The target is a copper(I)-binding protein from Gammaproteobacteria.

Target sequence: MKRELNPATAGRESAPGKWMLSVCLALWAVMASAADSLEIDHAWIREAPPGAPMMAGYLCLENNADAPVTLVGVESPQFEFIMMHRTETVKGMARMLHQDKVVIAAGKRVCFEPGGLHLMMPAPEPRLVAGDRVELDLLFEDESRRRITVPVKAP

Starting nanobody binder, numbered sequentially along the chain: QVQLVESGGGLVQAGDSLRVSCAGSGFRFFIYLMGWFRQAPGKEREFVASIDFAGSTDYADSVRGRFTISRDNAESMMYLQMNSLKPEDTAVYYCAAQKQGYRFKLYESDVDYWGQGTQVTVSS

All structures and binding effects here are computed, and experiments would be needed to confirm them.

## Proline at 54

Is the predicted effect of proline in place of the binder's Ala54 positive, negative or null? Negative. This CDR2 residue leaves the target's Met54 for Met83, His85 and Met120, while the binder's Phe30 and Phe53 each lose a contact. The rigid ring may unsettle its neighbors, and the starting design remains the baseline.

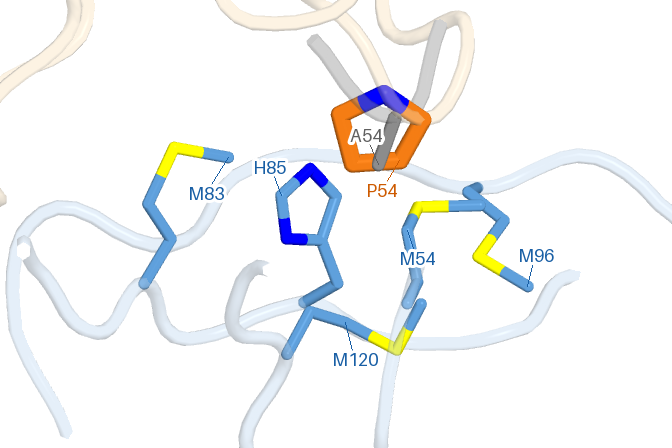
Proline (orange) in place of Ala54 (gray), with target residues including Met54, Met83 and His85 in blue. Only one of the repeated predictions is pictured each time, with dashes for its possible hydrogen bonds; the discussion ignores those that don't recur across predictions.

## Phenylalanine at 100

How is phenylalanine in place of Gln100 expected to compare with the baseline? Binding is likely much impaired. In CDR3, glutamine lies against the target's Phe81 and Met83. The variant has no reliable pose, so a poor fit for the ring is only a guess.

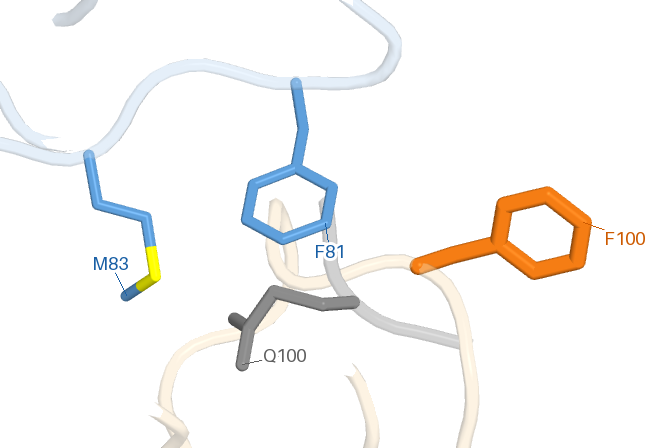
Phenylalanine in place of Gln100, with target Phe81 and Met83.

## Lysine at 103

What is the net effect of lysine in place of Arg103? A predicted gain in binding, making this the new baseline. Both positively charged CDR3 residues only graze the target's Met83. The binder's Ala54 picks up target Met120, but the contacts offer no clear explanation.

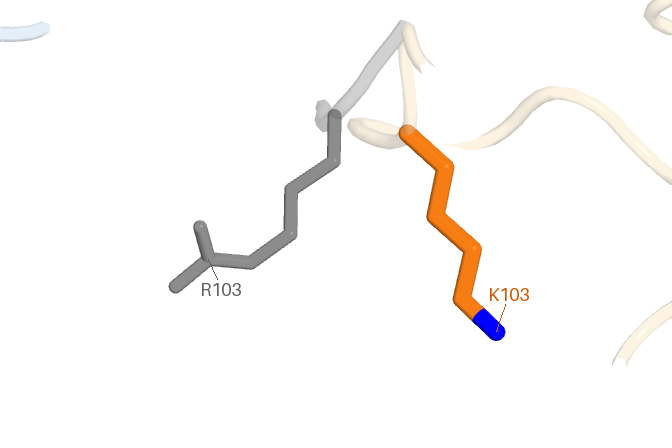
Lysine in place of Arg103, with the old binder laid onto the new pose and no target residue close enough to draw.

## Leucine at 53, valine at 57

Do leucine in place of Phe53 and valine in place of Thr57 give better predicted affinity? No, far poorer, with no dependable pose. In CDR2, Phe53 nestles among the target's Met54, Phe81, Met83, Met120, Met121 and Pro122, whereas Thr57 just brushes Met96. Losing the ring seems the likelier cause, though the swaps are not separated.

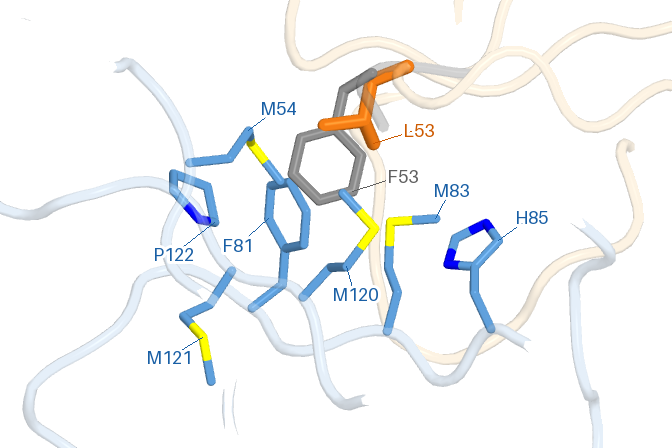
Leucine in place of Phe53, with target residues including Phe81, Met83 and Met120.

## Arginine at 102

Can arginine in place of Tyr102 out-bind the baseline in the model? Yes, and it is carried forward. This CDR3 tyrosine rests on the target's Glu75, Phe81 and Ile82 and hydrogen-bonds to the Ile82 backbone. Arginine instead touches Gly73 and forms a salt bridge with Glu75, an acidic residue that plausibly suits its long, flexible, positive side chain.

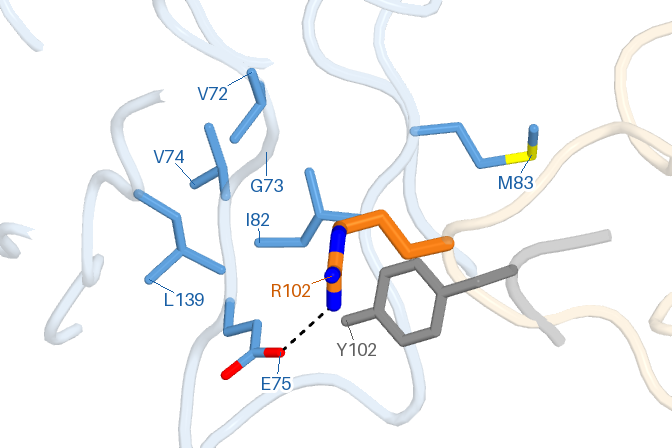
Arginine in place of Tyr102, with target residues including Gly73, Glu75 and Ile82.

## Methionine at 104, leucine at 107

Do methionine in place of Phe104 and leucine in place of Tyr107 improve the fit? Yes, predicted binding improves, and both CDR3 swaps join the baseline. Methionine keeps phenylalanine's contact with the target's His98 but drops Met83, while neither residue at 107 touches the target steadily. The contacts leave the gain unexplained, and neither swap can claim it alone.

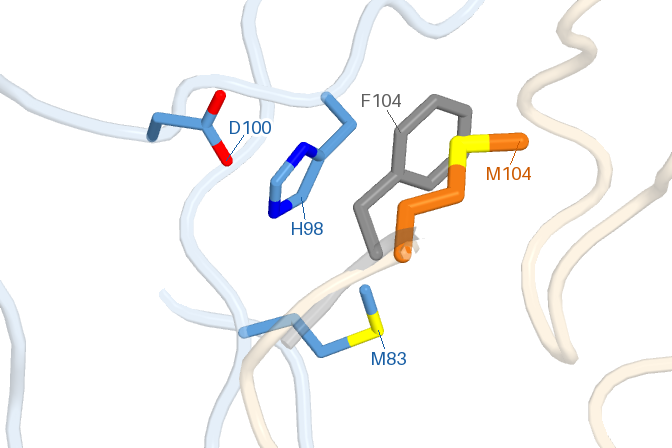
Methionine in place of Phe104, with target Met83, His98 and Asp100.

## Serine at 103

Is the computed effect of serine in place of Lys103 positive, negative or null? About null, so lysine stays. Both merely skim the target's Met83 and His98, and small contact gains in CDR2 make no evident difference. A positive charge seems unnecessary here.

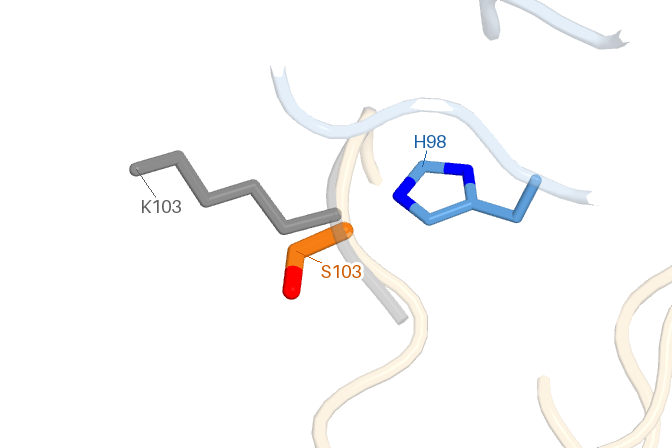
Serine in place of Lys103, with target His98.

## Glutamate at 100

What binding is expected with glutamate in place of Gln100? Much weaker than the baseline's, and no trustworthy pose emerges. Glutamate has nearly the same shape as glutamine, which suggests that its charge is unwelcome against the target's nonpolar Phe81 and Met83.

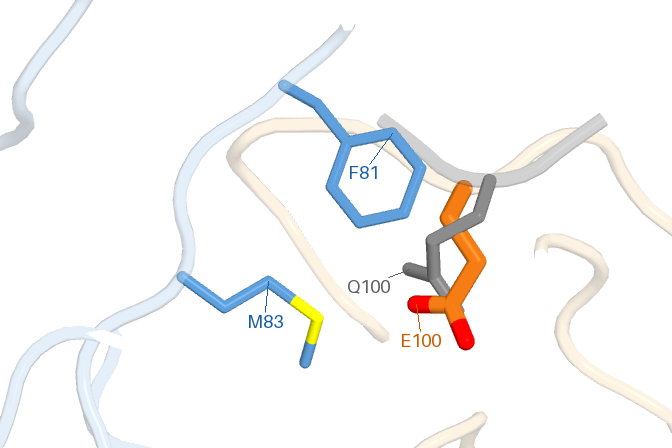
Glutamate in place of Gln100, with target Phe81 and Met83.

## Aspartate at 30, tyrosine at 53

What is the net effect of aspartate in place of Phe30 and tyrosine in place of Phe53? A large predicted loss, without a settled pose. Phe30, in CDR1, covers the target's Pro53, Met54 and Pro122, beside the patch holding the binder's Phe53. Both swaps bring polar groups to a greasy surface, so either could be responsible.

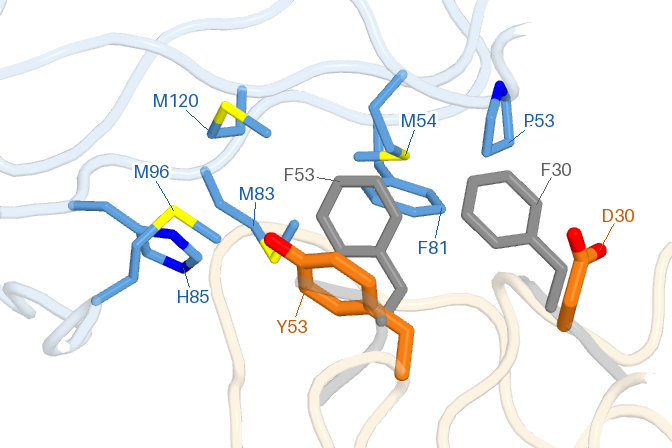
Aspartate in place of Phe30 and tyrosine in place of Phe53, with target residues including Pro53, Met54 and Phe81.

## Methionine at 31, tyrosine at 52

Do methionine in place of Ile31 and tyrosine in place of Asp52 raise the modelled affinity? No, it drops sharply, and the pose is uncertain. Ile31 in CDR1 leans on the target's Phe81, while Asp52 in CDR2 touches Met83 and hydrogen-bonds to His85. A bulky tyrosine may break that bond, but the blame cannot be assigned.

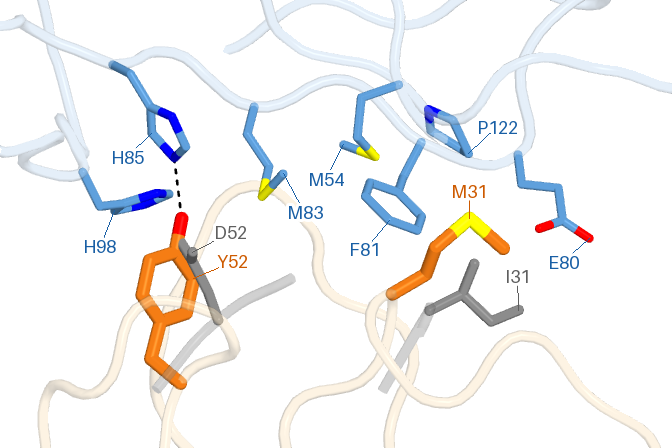
Methionine in place of Ile31 and tyrosine in place of Asp52, with target residues including Phe81, Met83 and His85.

## Histidine at 56

Is histidine in place of Ser56 predicted to out-bind the baseline? No, it falls far short and cannot be placed reliably. This CDR2 serine hydrogen-bonds to the backbone of the target's Met96 and His98 and sits against Leu97 and His98. So close an approach probably leaves little room for a ring.

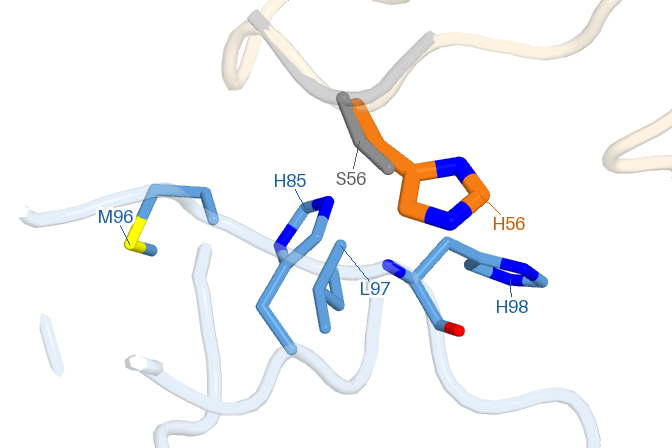
Histidine in place of Ser56, laid onto the earlier design's pose, with target residues including Met96, Leu97 and His98.

## Serine at 102

Does serine in place of Arg102 improve complementarity? No, computed binding worsens. The salt bridge to the target's Glu75 disappears, leaving only glancing contact with Phe81, Ile82, Met83 and His98. Serine is presumably too short to reach the glutamate, and arginine stays.

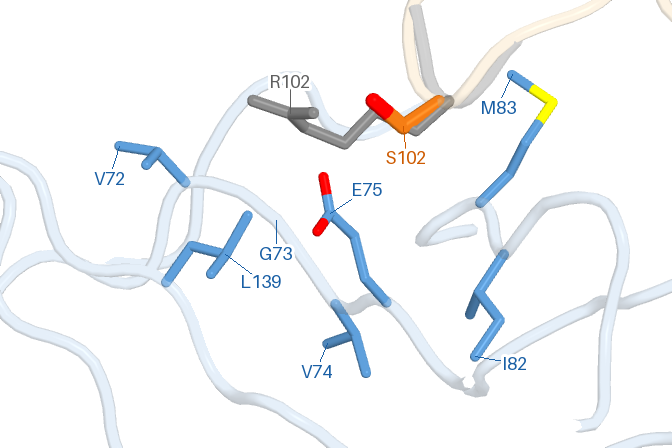
Serine in place of Arg102, with target residues including Glu75, Ile82 and Met83.

## Isoleucine at 56

Is isoleucine in place of Ser56 positive, negative or null for predicted affinity? Strongly negative. It meets the target's His85, Met96 and Leu97 but forfeits both backbone hydrogen bonds. The binder's Asp52 also loses target His85 and Met83, and Phe30 loses target Met54. As with histidine, a larger residue seems unable to substitute for the small hydroxyl side chain.

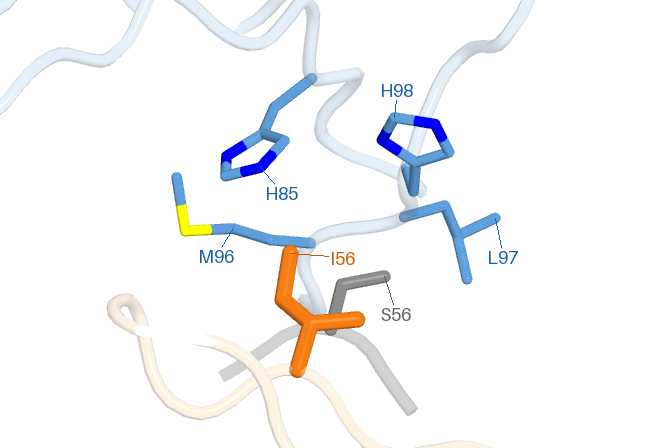
Isoleucine in place of Ser56, with target His85, Met96, Leu97 and His98.

## Asparagine at 53

How should asparagine in place of Phe53 fare against the baseline? Predicted binding is severely impaired, with no credible pose. A small polar amide is probably a poor replacement for a ring surrounded by the target's Phe81, Met83, Met120, Met121 and Pro122.

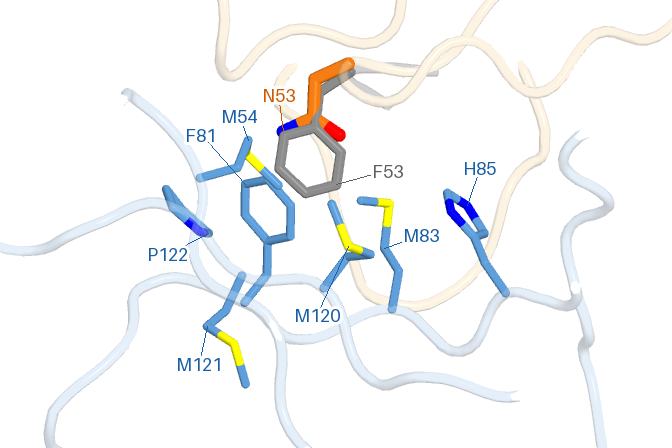
Asparagine in place of Phe53, with target residues including Phe81, Met83 and Met120.

## Glutamine at 30, tyrosine at 31

What is the net effect of glutamine in place of Phe30 and tyrosine in place of Ile31? A loss in modelled binding. Glutamine gives up the target's Met54 and Pro122 and hardly reaches Pro53. Tyrosine leaves Phe81 for Pro122 and a hydrogen bond to the Pro53 backbone. Together, the new contacts apparently fail to repay the lost hydrophobic packing.

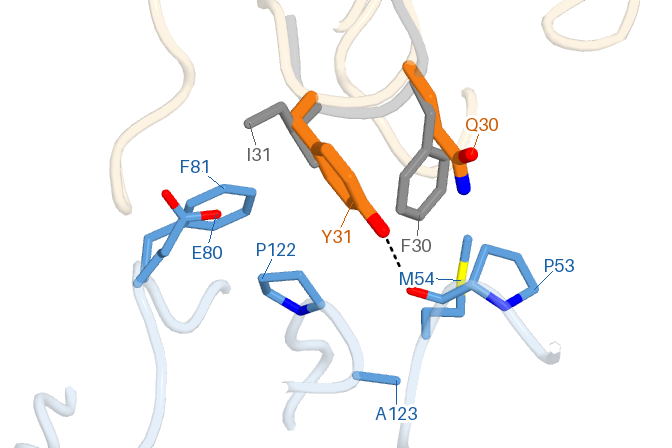
Glutamine in place of Phe30 and tyrosine in place of Ile31, with target residues including Pro53, Phe81 and Pro122.

## Leucine at 100

Does leucine in place of Gln100 give better computed affinity? No, far poorer, and the pose is unresolved. Leucine might seem suited to the target's Phe81 and Met83, yet it fares like phenylalanine and glutamate. Glutamine's shape and neutral amide may both matter, though its contacts do not show why.

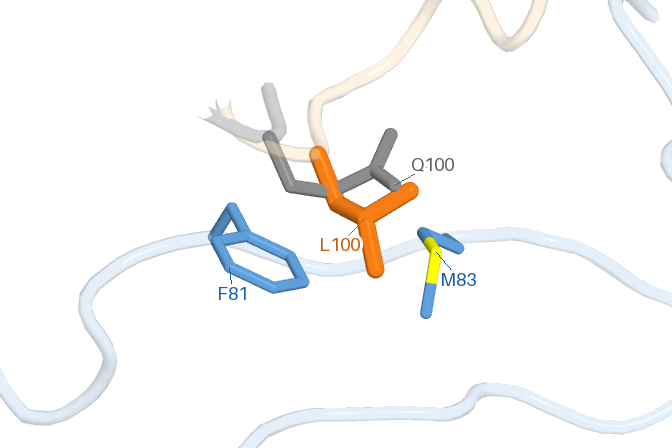
Leucine in place of Gln100, with target Phe81 and Met83.

## Methionine at 102

Can methionine in place of Arg102 out-bind the baseline? No, it roughly ties in the prediction, and arginine is kept. Packing against the target's Glu75 and Leu139 replaces the salt bridge. Since tyrosine and serine both trail arginine, length and flexibility may count for more than charge.

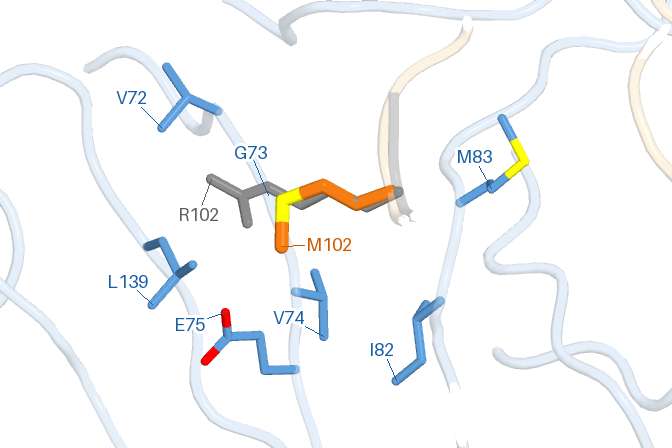
Methionine in place of Arg102, with target residues including Glu75 and Leu139.

## Tyrosine at 53

Does tyrosine in place of Phe53, on its own, improve the fit? No, predicted binding worsens greatly. It adds the target's Met54 and a hydrogen bond to the Met120 backbone but loses Met121 and Pro122. The binder's Phe30 and Ser56 also shed packing contacts. The extra hydroxyl may shift the ring, and this swap alone could account for the loss when paired with aspartate at 30.

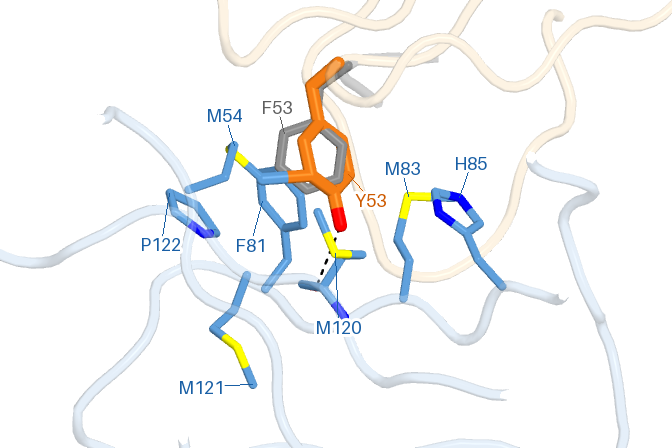
Tyrosine in place of Phe53, with target residues including Met54, Met120 and Pro122.

## What the predictions favor

The best design carries arginine in place of Tyr102, lysine in place of Arg103, methionine in place of Phe104 and leucine in place of Tyr107. It has a confidently modelled interface and is predicted to bind far better than the start.

Final sequence: QVQLVESGGGLVQAGDSLRVSCAGSGFRFFIYLMGWFRQAPGKEREFVASIDFAGSTDYADSVRGRFTISRDNAESMMYLQMNSLKPEDTAVYYCAAQKQGRKMKLLESDVDYWGQGTQVTVSS

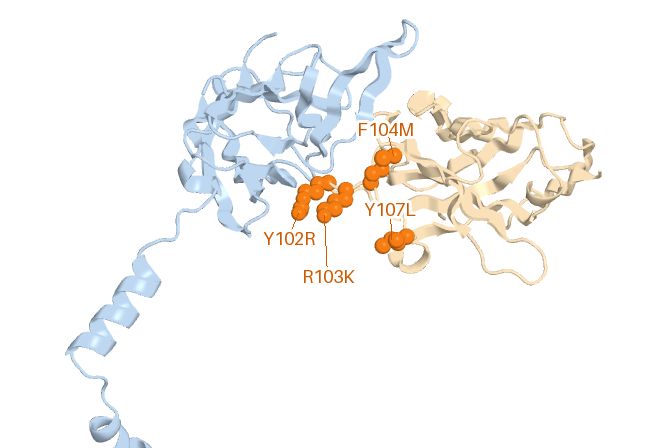
The final complex, with the target pale blue, the binder pale orange and the changed side chains as orange spheres.

The predictions favor phenylalanine at binder position 53, set against the target's Phe81, Met83 and Met120 through Pro122, with hydrophobic Phe30 and Ile31 alongside. They also favor a small serine at 56 for bonding to the target backbone and neutral glutamine at 100. The binder's Asp52 bonds to target His85, and its Arg28 pairs with target Glu80, though neither is tested alone.

The room for improvement appears in CDR3. Position 102 prefers a long, flexible side chain reaching target Glu75, 103 accepts lysine or serine, and Met104 and Leu107 are supported only as a pair. The models argue against proline at 54, bulk at 56, serine at 102, and trading Phe53 or Gln100 even for a close chemical relative.